# Tuning a nanobody against a fungal BolA-like protein

The target is a BolA-like protein from Ustilaginomycotina: MSVEESIRAKLTGEFSPAHLFIRNDSSKHAHHAAMVAQGGGNGETHFFVELVSDAFAGKTHIARHRAVNALLAPEFERGLHALSLRLKTPAEVAKEQQGCCSSQA

The starting binder is a 124-residue nanobody: QVQLVESGGGLVQAGGSLRLSCAASERISSFAFLGWFRQAPGKEREFVAAILYSEDSTDYADSVKGRFTISRDNNKNTISLQMNSLKPEDTAVYYCAATRNEGLFLKPSGYDHWGQGTQVTVSS

Folding the sequences together gives this model.
Amino acid sequence: MSVEESIRAKLTGEFSPAHLFIRNDSSKHAHHAAMVAQGGGNGETHFFVELVSDAFAGKTHIARHRAVNALLAPEFERGLHALSLRLKTPAEVAKEQQGCCSSQA
Amino acid sequence: QVQLVESGGGLVQAGGSLRLSCAASERISSFAFLGWFRQAPGKEREFVAAILYSEDSTDYADSVKGRFTISRDNNKNTISLQMNSLKPEDTAVYYCAATRNEGLFLKPSGYDHWGQGTQVTVSS
């Protein structure tokens, strides 16, 4: 199972997302010596993840990051190097469509 | 070549307080997470506290919740750790750390930049 497939399966199972988007950003970082030395982890070292789920309701942003970090910790042992995360509820996404400020707690 | 410099460590009696500070050579707003780790003799480096900079949102290890407070100061370009009700088991070298990686803020391996550490010793 690839790193991306593992991430998708775990996030789907844990958060039952209304929306899940995963983008492999590894090619933007392939020139790093550590990535080259590991064979670029088959090009699976850097991902952007957008995850929209009601499971985040009532959680601070850092609590959402903690849940995802803990769930995906094993993938960091298998070649995953970095994540960029956008973790929202459906209500927050709807509100942002009105030009909302970035200061949501 | 980010440089982080800790200060404020020292010797304190159990029940006392210390405030650690960490100055950064780059704007702290450029990082996703900044945090504190500690390492006691014979143990692995362990998570103490982190702040998600953009949301001013904080998280703590269970062993320090309610006693320690992480904060940021944008004007001084520092983060701080207020440590209250100190116990002998809090004795360790405390490290400031920073990262742009949002995927592993609980582990030392998720942080790209480290200070040299400051010793905190709590005596009974």

The site on the target combines a helical face (His61, Ile62, His65, Arg66, Asn69 and Phe76) with a strand from Ala82 to Leu85, bordered by loop residues Thr60 and His81. The nanobody's CDR1 and CDR2 loops meet the helical face, while CDR3 spans both helix and strand. Numbering is sequential along each chain and follows no antibody scheme.

All structures and effects here are computed predictions, and real binding may differ.

## Mutant 1: Leu104His and Leu106Met

Carrying Leu104His and Leu106Met, the binder is predicted to attach less firmly than the starting design. In CDR3, Leu104 rests against the target's Phe76 and hydrogen-bonds to Asn69 through its backbone, while Leu106 lies against Arg66. The mutant has no reliable docked position. Polar histidine may suit Phe76 poorly, but either change could be responsible.

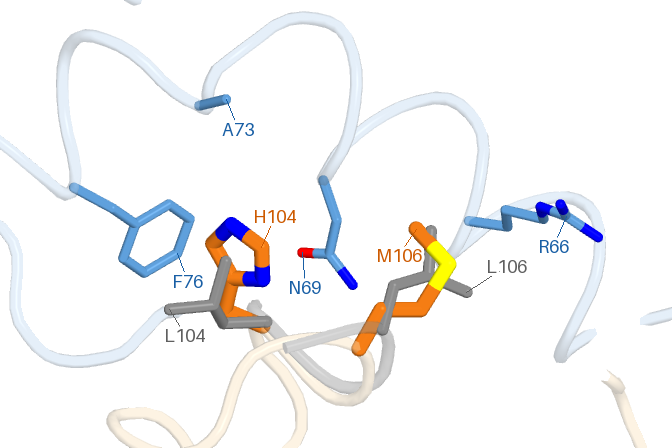
Leu104His and Leu106Met near the target's Arg66, Asn69 and Phe76, with old side chains gray, new ones orange and target residues blue. Only one of the repeated predictions is pictured each time, with dashes for its possible hydrogen bonds; some don't hold up in repeat predictions, and the text doesn't count them.

## Mutant 2: Phe105Leu

Between the starting design and the Phe105Leu mutant, the better predicted binder is the starting design, by far. CDR3's Phe105 covers the target's Ile62, His65, Arg66 and Asn69. With leucine, no convincing complex emerges, suggesting that a smaller hydrophobic group cannot replace the broad aromatic ring.

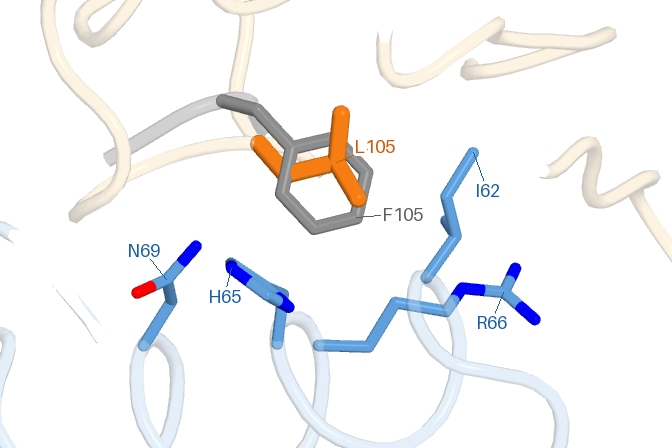
Phe105Leu among the target's Ile62, His65, Arg66 and Asn69.

## Mutant 3: Ala50Asn and Leu104Phe

The changes are Ala50Asn and Leu104Phe, and the expected hold on the target is far looser. Ala50 in CDR2 only grazes the target's Ile62, while Leu104 meets its Phe76. Both replacements are larger, so crowding is plausible, but the mutant's placement is too uncertain to show it.

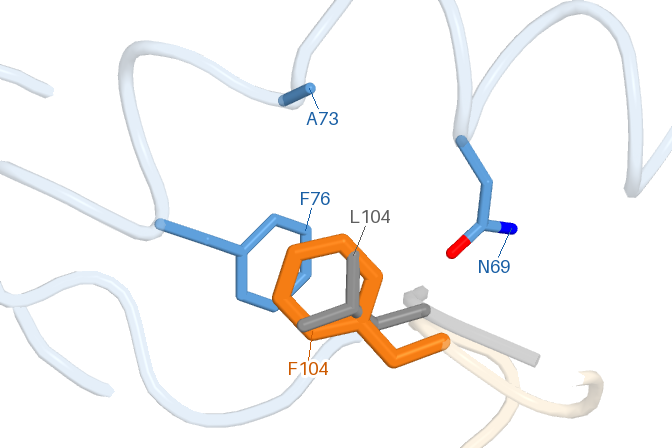
Leu104Phe beside the target's Asn69, Ala73 and Phe76.

## Mutant 4: Leu52Thr and Ser57Arg

The Leu52Thr and Ser57Arg mutant looks, in the prediction, like a much worse binder than the starting design. In CDR2, Leu52 nestles against the target's His61, Ile62 and His65, and Ser57 hydrogen-bonds to the Ile62 backbone. The mutant finds no clear seat. Threonine may offer too little hydrophobic surface, or arginine may be too long for a spot so near the target's backbone.

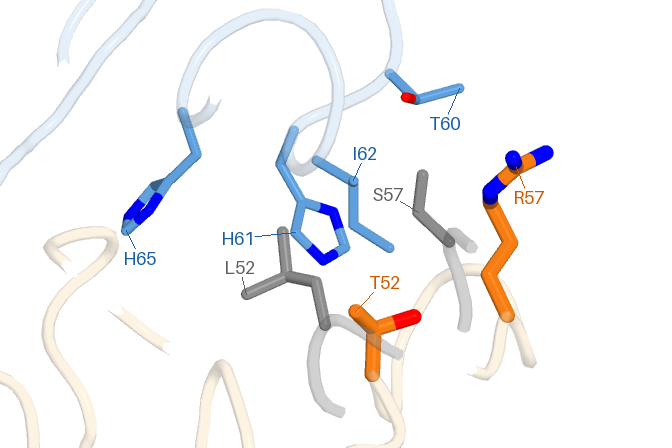
Leu52Thr and Ser57Arg with the target's Thr60, His61, Ile62 and His65.

## Mutant 5: Glu55His

As I read the prediction, Glu55His is a gain for binding. This CDR2 residue leans on the target's His61 both before and after, so the contacts alone do not explain the gain. Perhaps a ring sits better against His61 than a flexible, charged glutamate does. This becomes the best design so far, and His55 is carried forward.

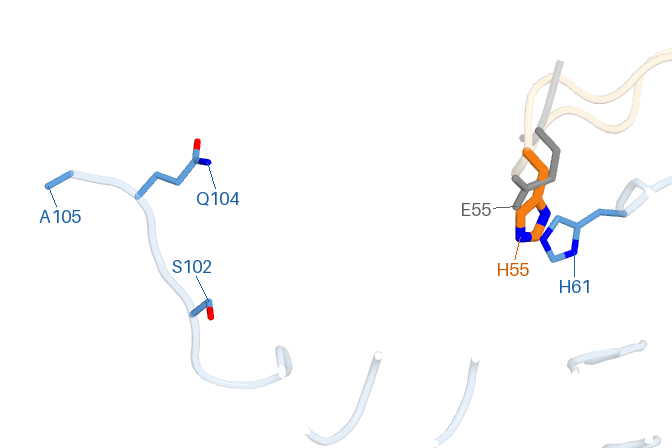
Glu55His with the target's His61 and its C-terminal Ser102, Gln104 and Ala105.

## Mutant 6: Phe33Asn

With Phe33Asn in place, predicted binding falls sharply. Phe33 in CDR1 presses against the target's Ile62 and His65. Small, polar asparagine probably cannot cover that patch, and the mutant cannot be placed with confidence.

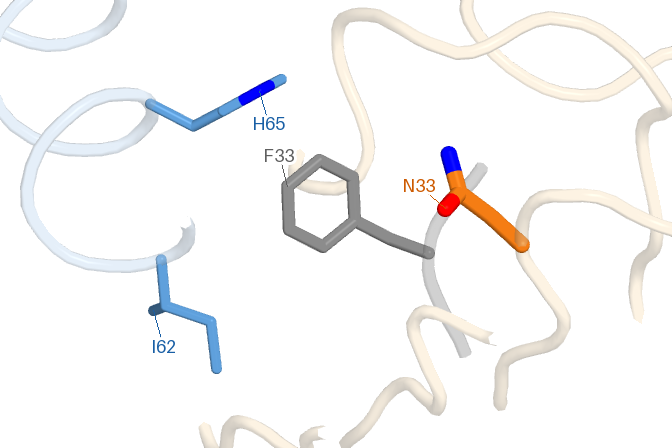
Phe33Asn facing the target's Ile62 and His65.

## Mutant 7: Phe33Tyr and Leu52Pro

Carrying Phe33Tyr and Leu52Pro, the binder is expected to attach far less firmly. Both original residues touch the target's Ile62 and His65, and no dependable arrangement survives their replacement. Tyrosine adds a hydroxyl that may lack a partner, while proline may distort CDR2. Their effects cannot be separated here.

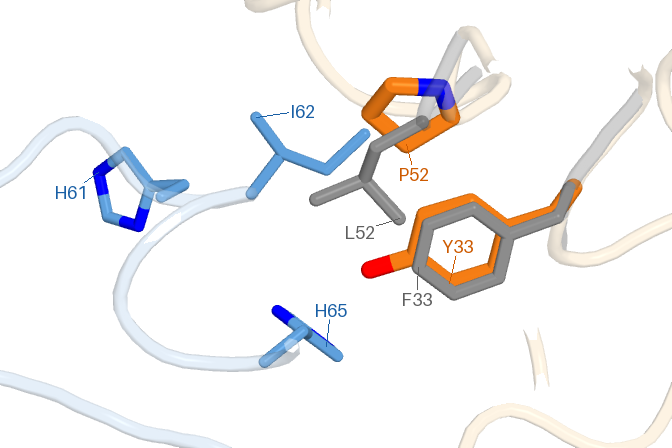
Phe33Tyr and Leu52Pro, laid onto the earlier design's pose, near the target's His61, Ile62 and His65.

## Mutant 8: Gly103His

Of the Gly103His mutant and the best design so far, the prediction strongly prefers the latter. Gly103 in CDR3 hydrogen-bonds to the target's Asn69 through its backbone. Histidine leaves the docking unresolved, perhaps because there is no room for a side chain, or because the loop needs a bend that glycine makes easily.

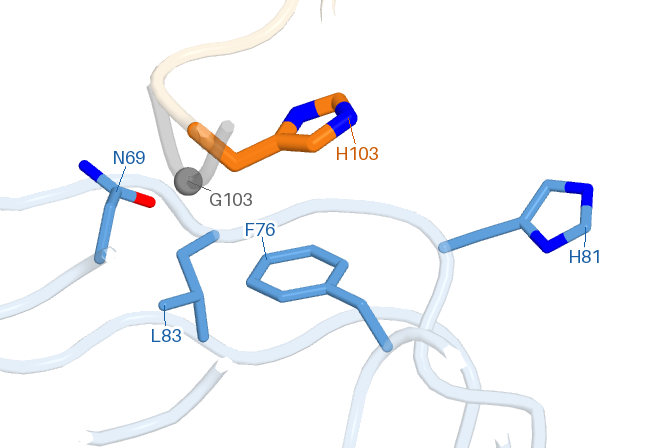
Gly103His amid the target's Asn69, Phe76, His81 and Leu83.

## Mutant 9: Leu52Asn and Phe105Tyr

The changes are Leu52Asn and Phe105Tyr, and the modelled hold is much looser. Both add polar groups where the binder covers the target's Ile62 and His65. Burying such groups without partners is costly, which may be the problem, though there is no trustworthy complex to check and neither change is tested alone.

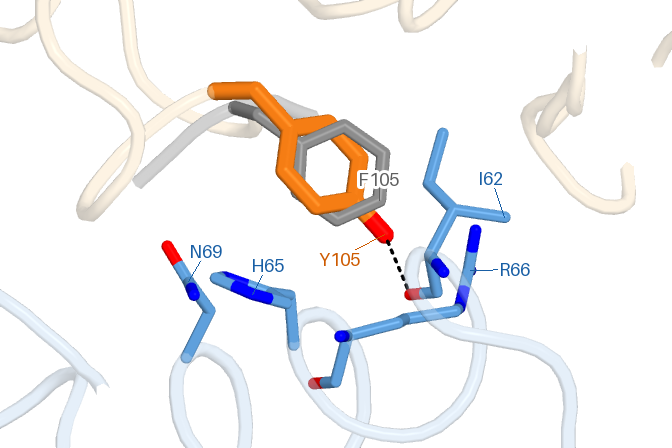
Phe105Tyr against the target's Ile62, His65, Arg66 and Asn69.

## Mutant 10: Phe33Leu and Phe105Tyr

The Phe33Leu and Phe105Tyr mutant looks like a far worse predicted binder than the best design so far. Of the phenylalanines meeting the target's Ile62 and His65, one loses its ring and the other gains a hydroxyl, and the binding geometry becomes uncertain. Tyr105 also appears in mutant 9, but its companions could explain both losses.

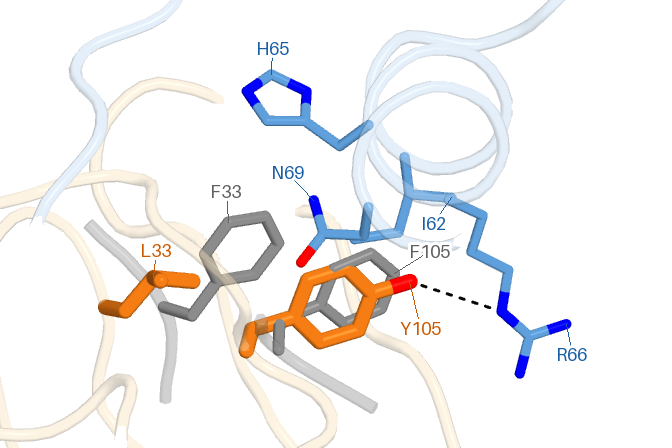
Phe33Leu and Phe105Tyr with the target's Ile62, His65, Arg66 and Asn69.

## Mutant 11: Ala50Met

The way I see it, Ala50Met is a loss for predicted binding. Methionine makes real contact with the target's Ile62, which alanine only brushes, but the binder's Phe105 loses its backbone hydrogen bond to the target's Asn69. The added bulk may nudge the interface out of position, so a new contact need not be a net gain.

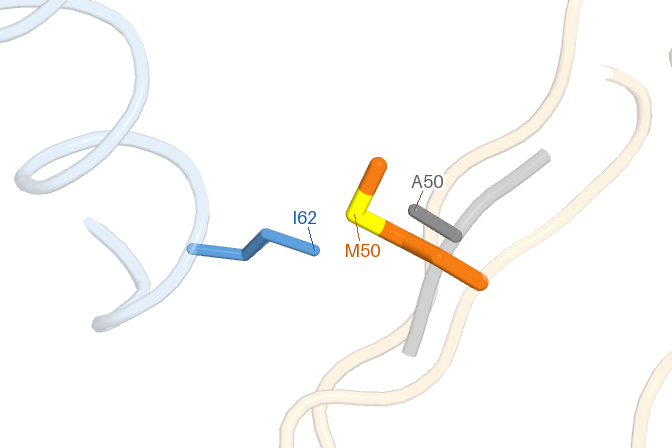
Ala50Met next to the target's Ile62.

## Mutant 12: Ser57Asn and Glu102Met

With Ser57Asn and Glu102Met in place, predicted binding rises greatly. Asn57 keeps serine's contacts with the target's Ile62 and adds a hydrogen bond to the His61 backbone. Nearby, the binder's His55 now hydrogen-bonds to His61 too.

In CDR3, Met102 gives up glutamate's hydrogen bonds to the target's His65 and the Leu85 backbone. It retains the backbone bonds to Asn69 and Leu83 and still lies along Ser84 and Leu85. The gain may come from the richer CDR2 network, from no longer burying a charge, or both. The pair joins His55 in the best design so far.

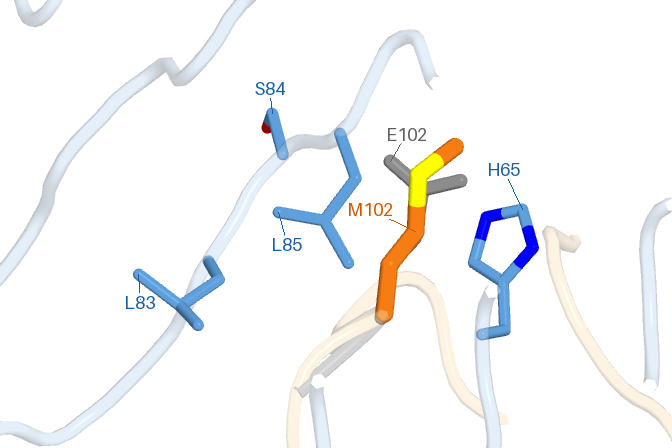
Glu102Met alongside the target's His65, Leu83, Ser84 and Leu85.

## Mutant 13: Asp59Trp

Carrying Asp59Trp, the binder is predicted to attach much less firmly. Asp59 in CDR2 touches the target's Ile62 and forms a salt bridge with its Arg66. Tryptophan removes the charge and adds considerable bulk, and either could explain why no reliable complex appears.

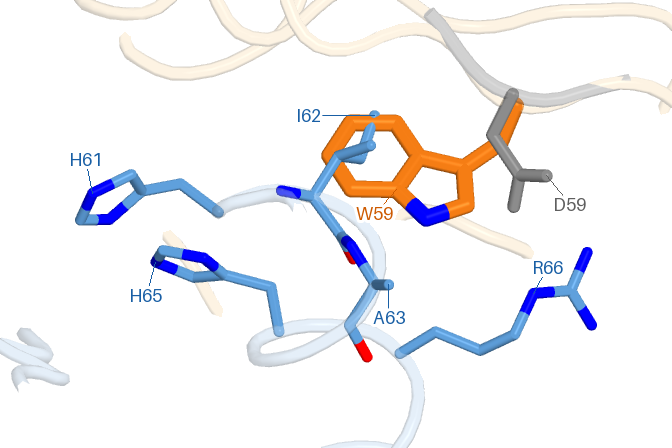
Asp59Trp, laid onto the earlier design's pose, near the target's Ile62, His65 and Arg66.

## Mutant 14: His55Glu and Arg100Lys

Between the mutant with His55Glu and Arg100Lys and the best design so far, the latter is by far the better predicted binder. Glu55 still touches the target's His61 but lacks histidine's hydrogen bond. In CDR3, Arg100 skims the target's Leu83, whereas Lys100 makes no consistent contact.

The neighboring Asn101 also loses its contact with the target's Ala82 and its bonds to the His81 and Leu83 backbones. New contacts with the target's Thr60 and Arg66 apparently fail to compensate. Either change may contribute.

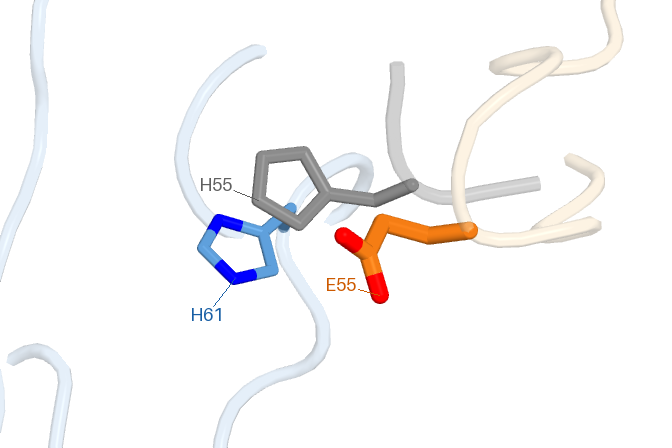
His55Glu beside the target's His61.

## Mutant 15: Gly103Gln

The change is Gly103Gln, and the computed hold is far looser. In the best design so far, Gly103 sits just within reach of the target's Asn69, Phe76 and Leu83. Flexible glutamine leaves the docking as unsettled as histidine does, reinforcing the inference that this spot needs glycine's size or backbone freedom.

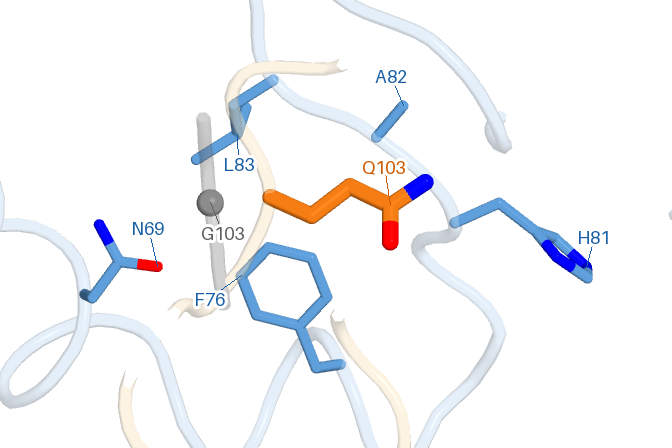
Gly103Gln amid the target's Asn69, Phe76, His81, Ala82 and Leu83.

## Mutant 16: Phe105Trp

The Phe105Trp mutant looks about level with the best design so far in predicted binding. Tryptophan still covers the target's Ile62, His65 and Arg66. The contacts with Asn69 go, while the binder's Met102 picks up contact with the target's His65. Set beside Phe105Leu, this suggests that a broad aromatic face is what matters. Phe105 stays.

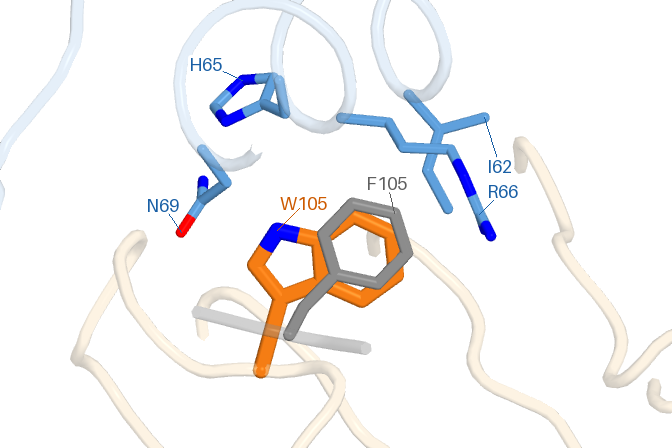
Phe105Trp among the target's Ile62, His65, Arg66 and Asn69.

## Mutant 17: Leu106Ile

As I read it, Leu106Ile is a large loss for predicted binding. Both isomers lie against the target's Arg66, and the binder's Asn57, Asp59 and Met102 even gain contacts with the target's Thr60, Arg66 and His65, respectively. The contacts do not explain this result. Isoleucine branches closer to the backbone, which might strain CDR3.

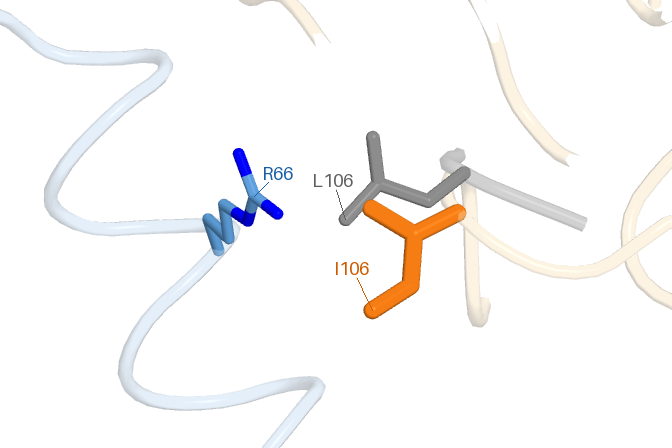
Leu106Ile against the target's Arg66.

## Mutant 18: His55Glu

With His55Glu alone in place, predicted binding falls steeply. The ring that touches and hydrogen-bonds to the target's His61 is gone, and the binder's placement becomes uncertain despite Asn57 and Met102. This change could therefore account for the loss in mutant 14, although that does not show Arg100Lys to be harmless.

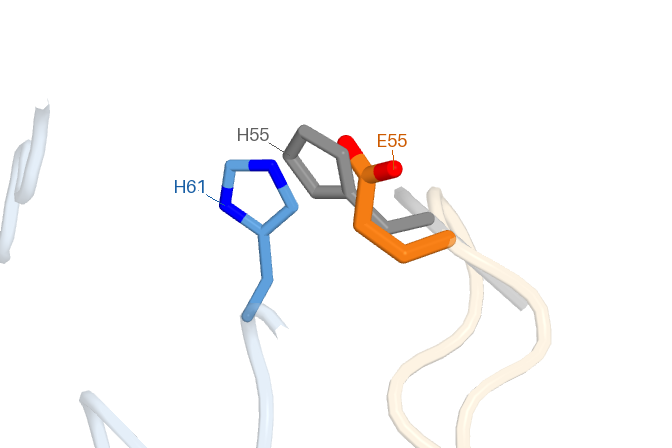
His55Glu with the target's His61.

## The final design

The best design overall is mutant 12, which carries Glu55His, Ser57Asn and Glu102Met. It is predicted to bind far better than the start, with a confidently modelled interface.

Its sequence is: QVQLVESGGGLVQAGGSLRLSCAASERISSFAFLGWFRQAPGKEREFVAAILYSHDNTDYADSVKGRFTISRDNNKNTISLQMNSLKPEDTAVYYCAATRNMGLFLKPSGYDHWGQGTQVTVSS

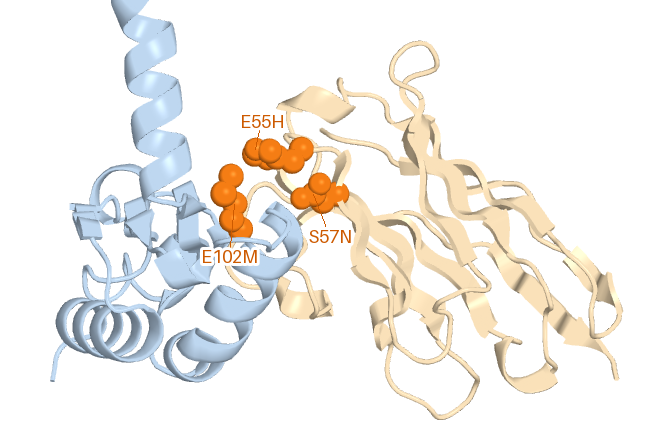
The final complex, with the target pale blue, the binder pale orange and the side chains from Glu55His, Ser57Asn and Glu102Met as orange spheres.

## What this target wants from a binder

The predictions favor hydrophobic cover over the target's Ile62 and His65, supplied by the binder's Phe33, Leu52 and a large aromatic at 105, either phenylalanine or tryptophan. Around that patch, they favor histidine at 55 facing the target's His61, and aspartate at 59 and leucine at 106 facing its Arg66.

Along the target's strand, the binder's Asn101 and Met102 hydrogen-bond to the backbone, while Leu104 meets the target's Asn69 and Phe76. Asparagine at 57 and methionine at 102 are favored as a pair, with their separate contributions unknown.

The predictions argue against a side chain at 103, extra bulk at 50, glutamate at 55, tryptophan at 59, and smaller nonaromatic residues at 33 or 105. Even isoleucine at 106 fares poorly, so a change that preserves the contacts can still weaken predicted binding.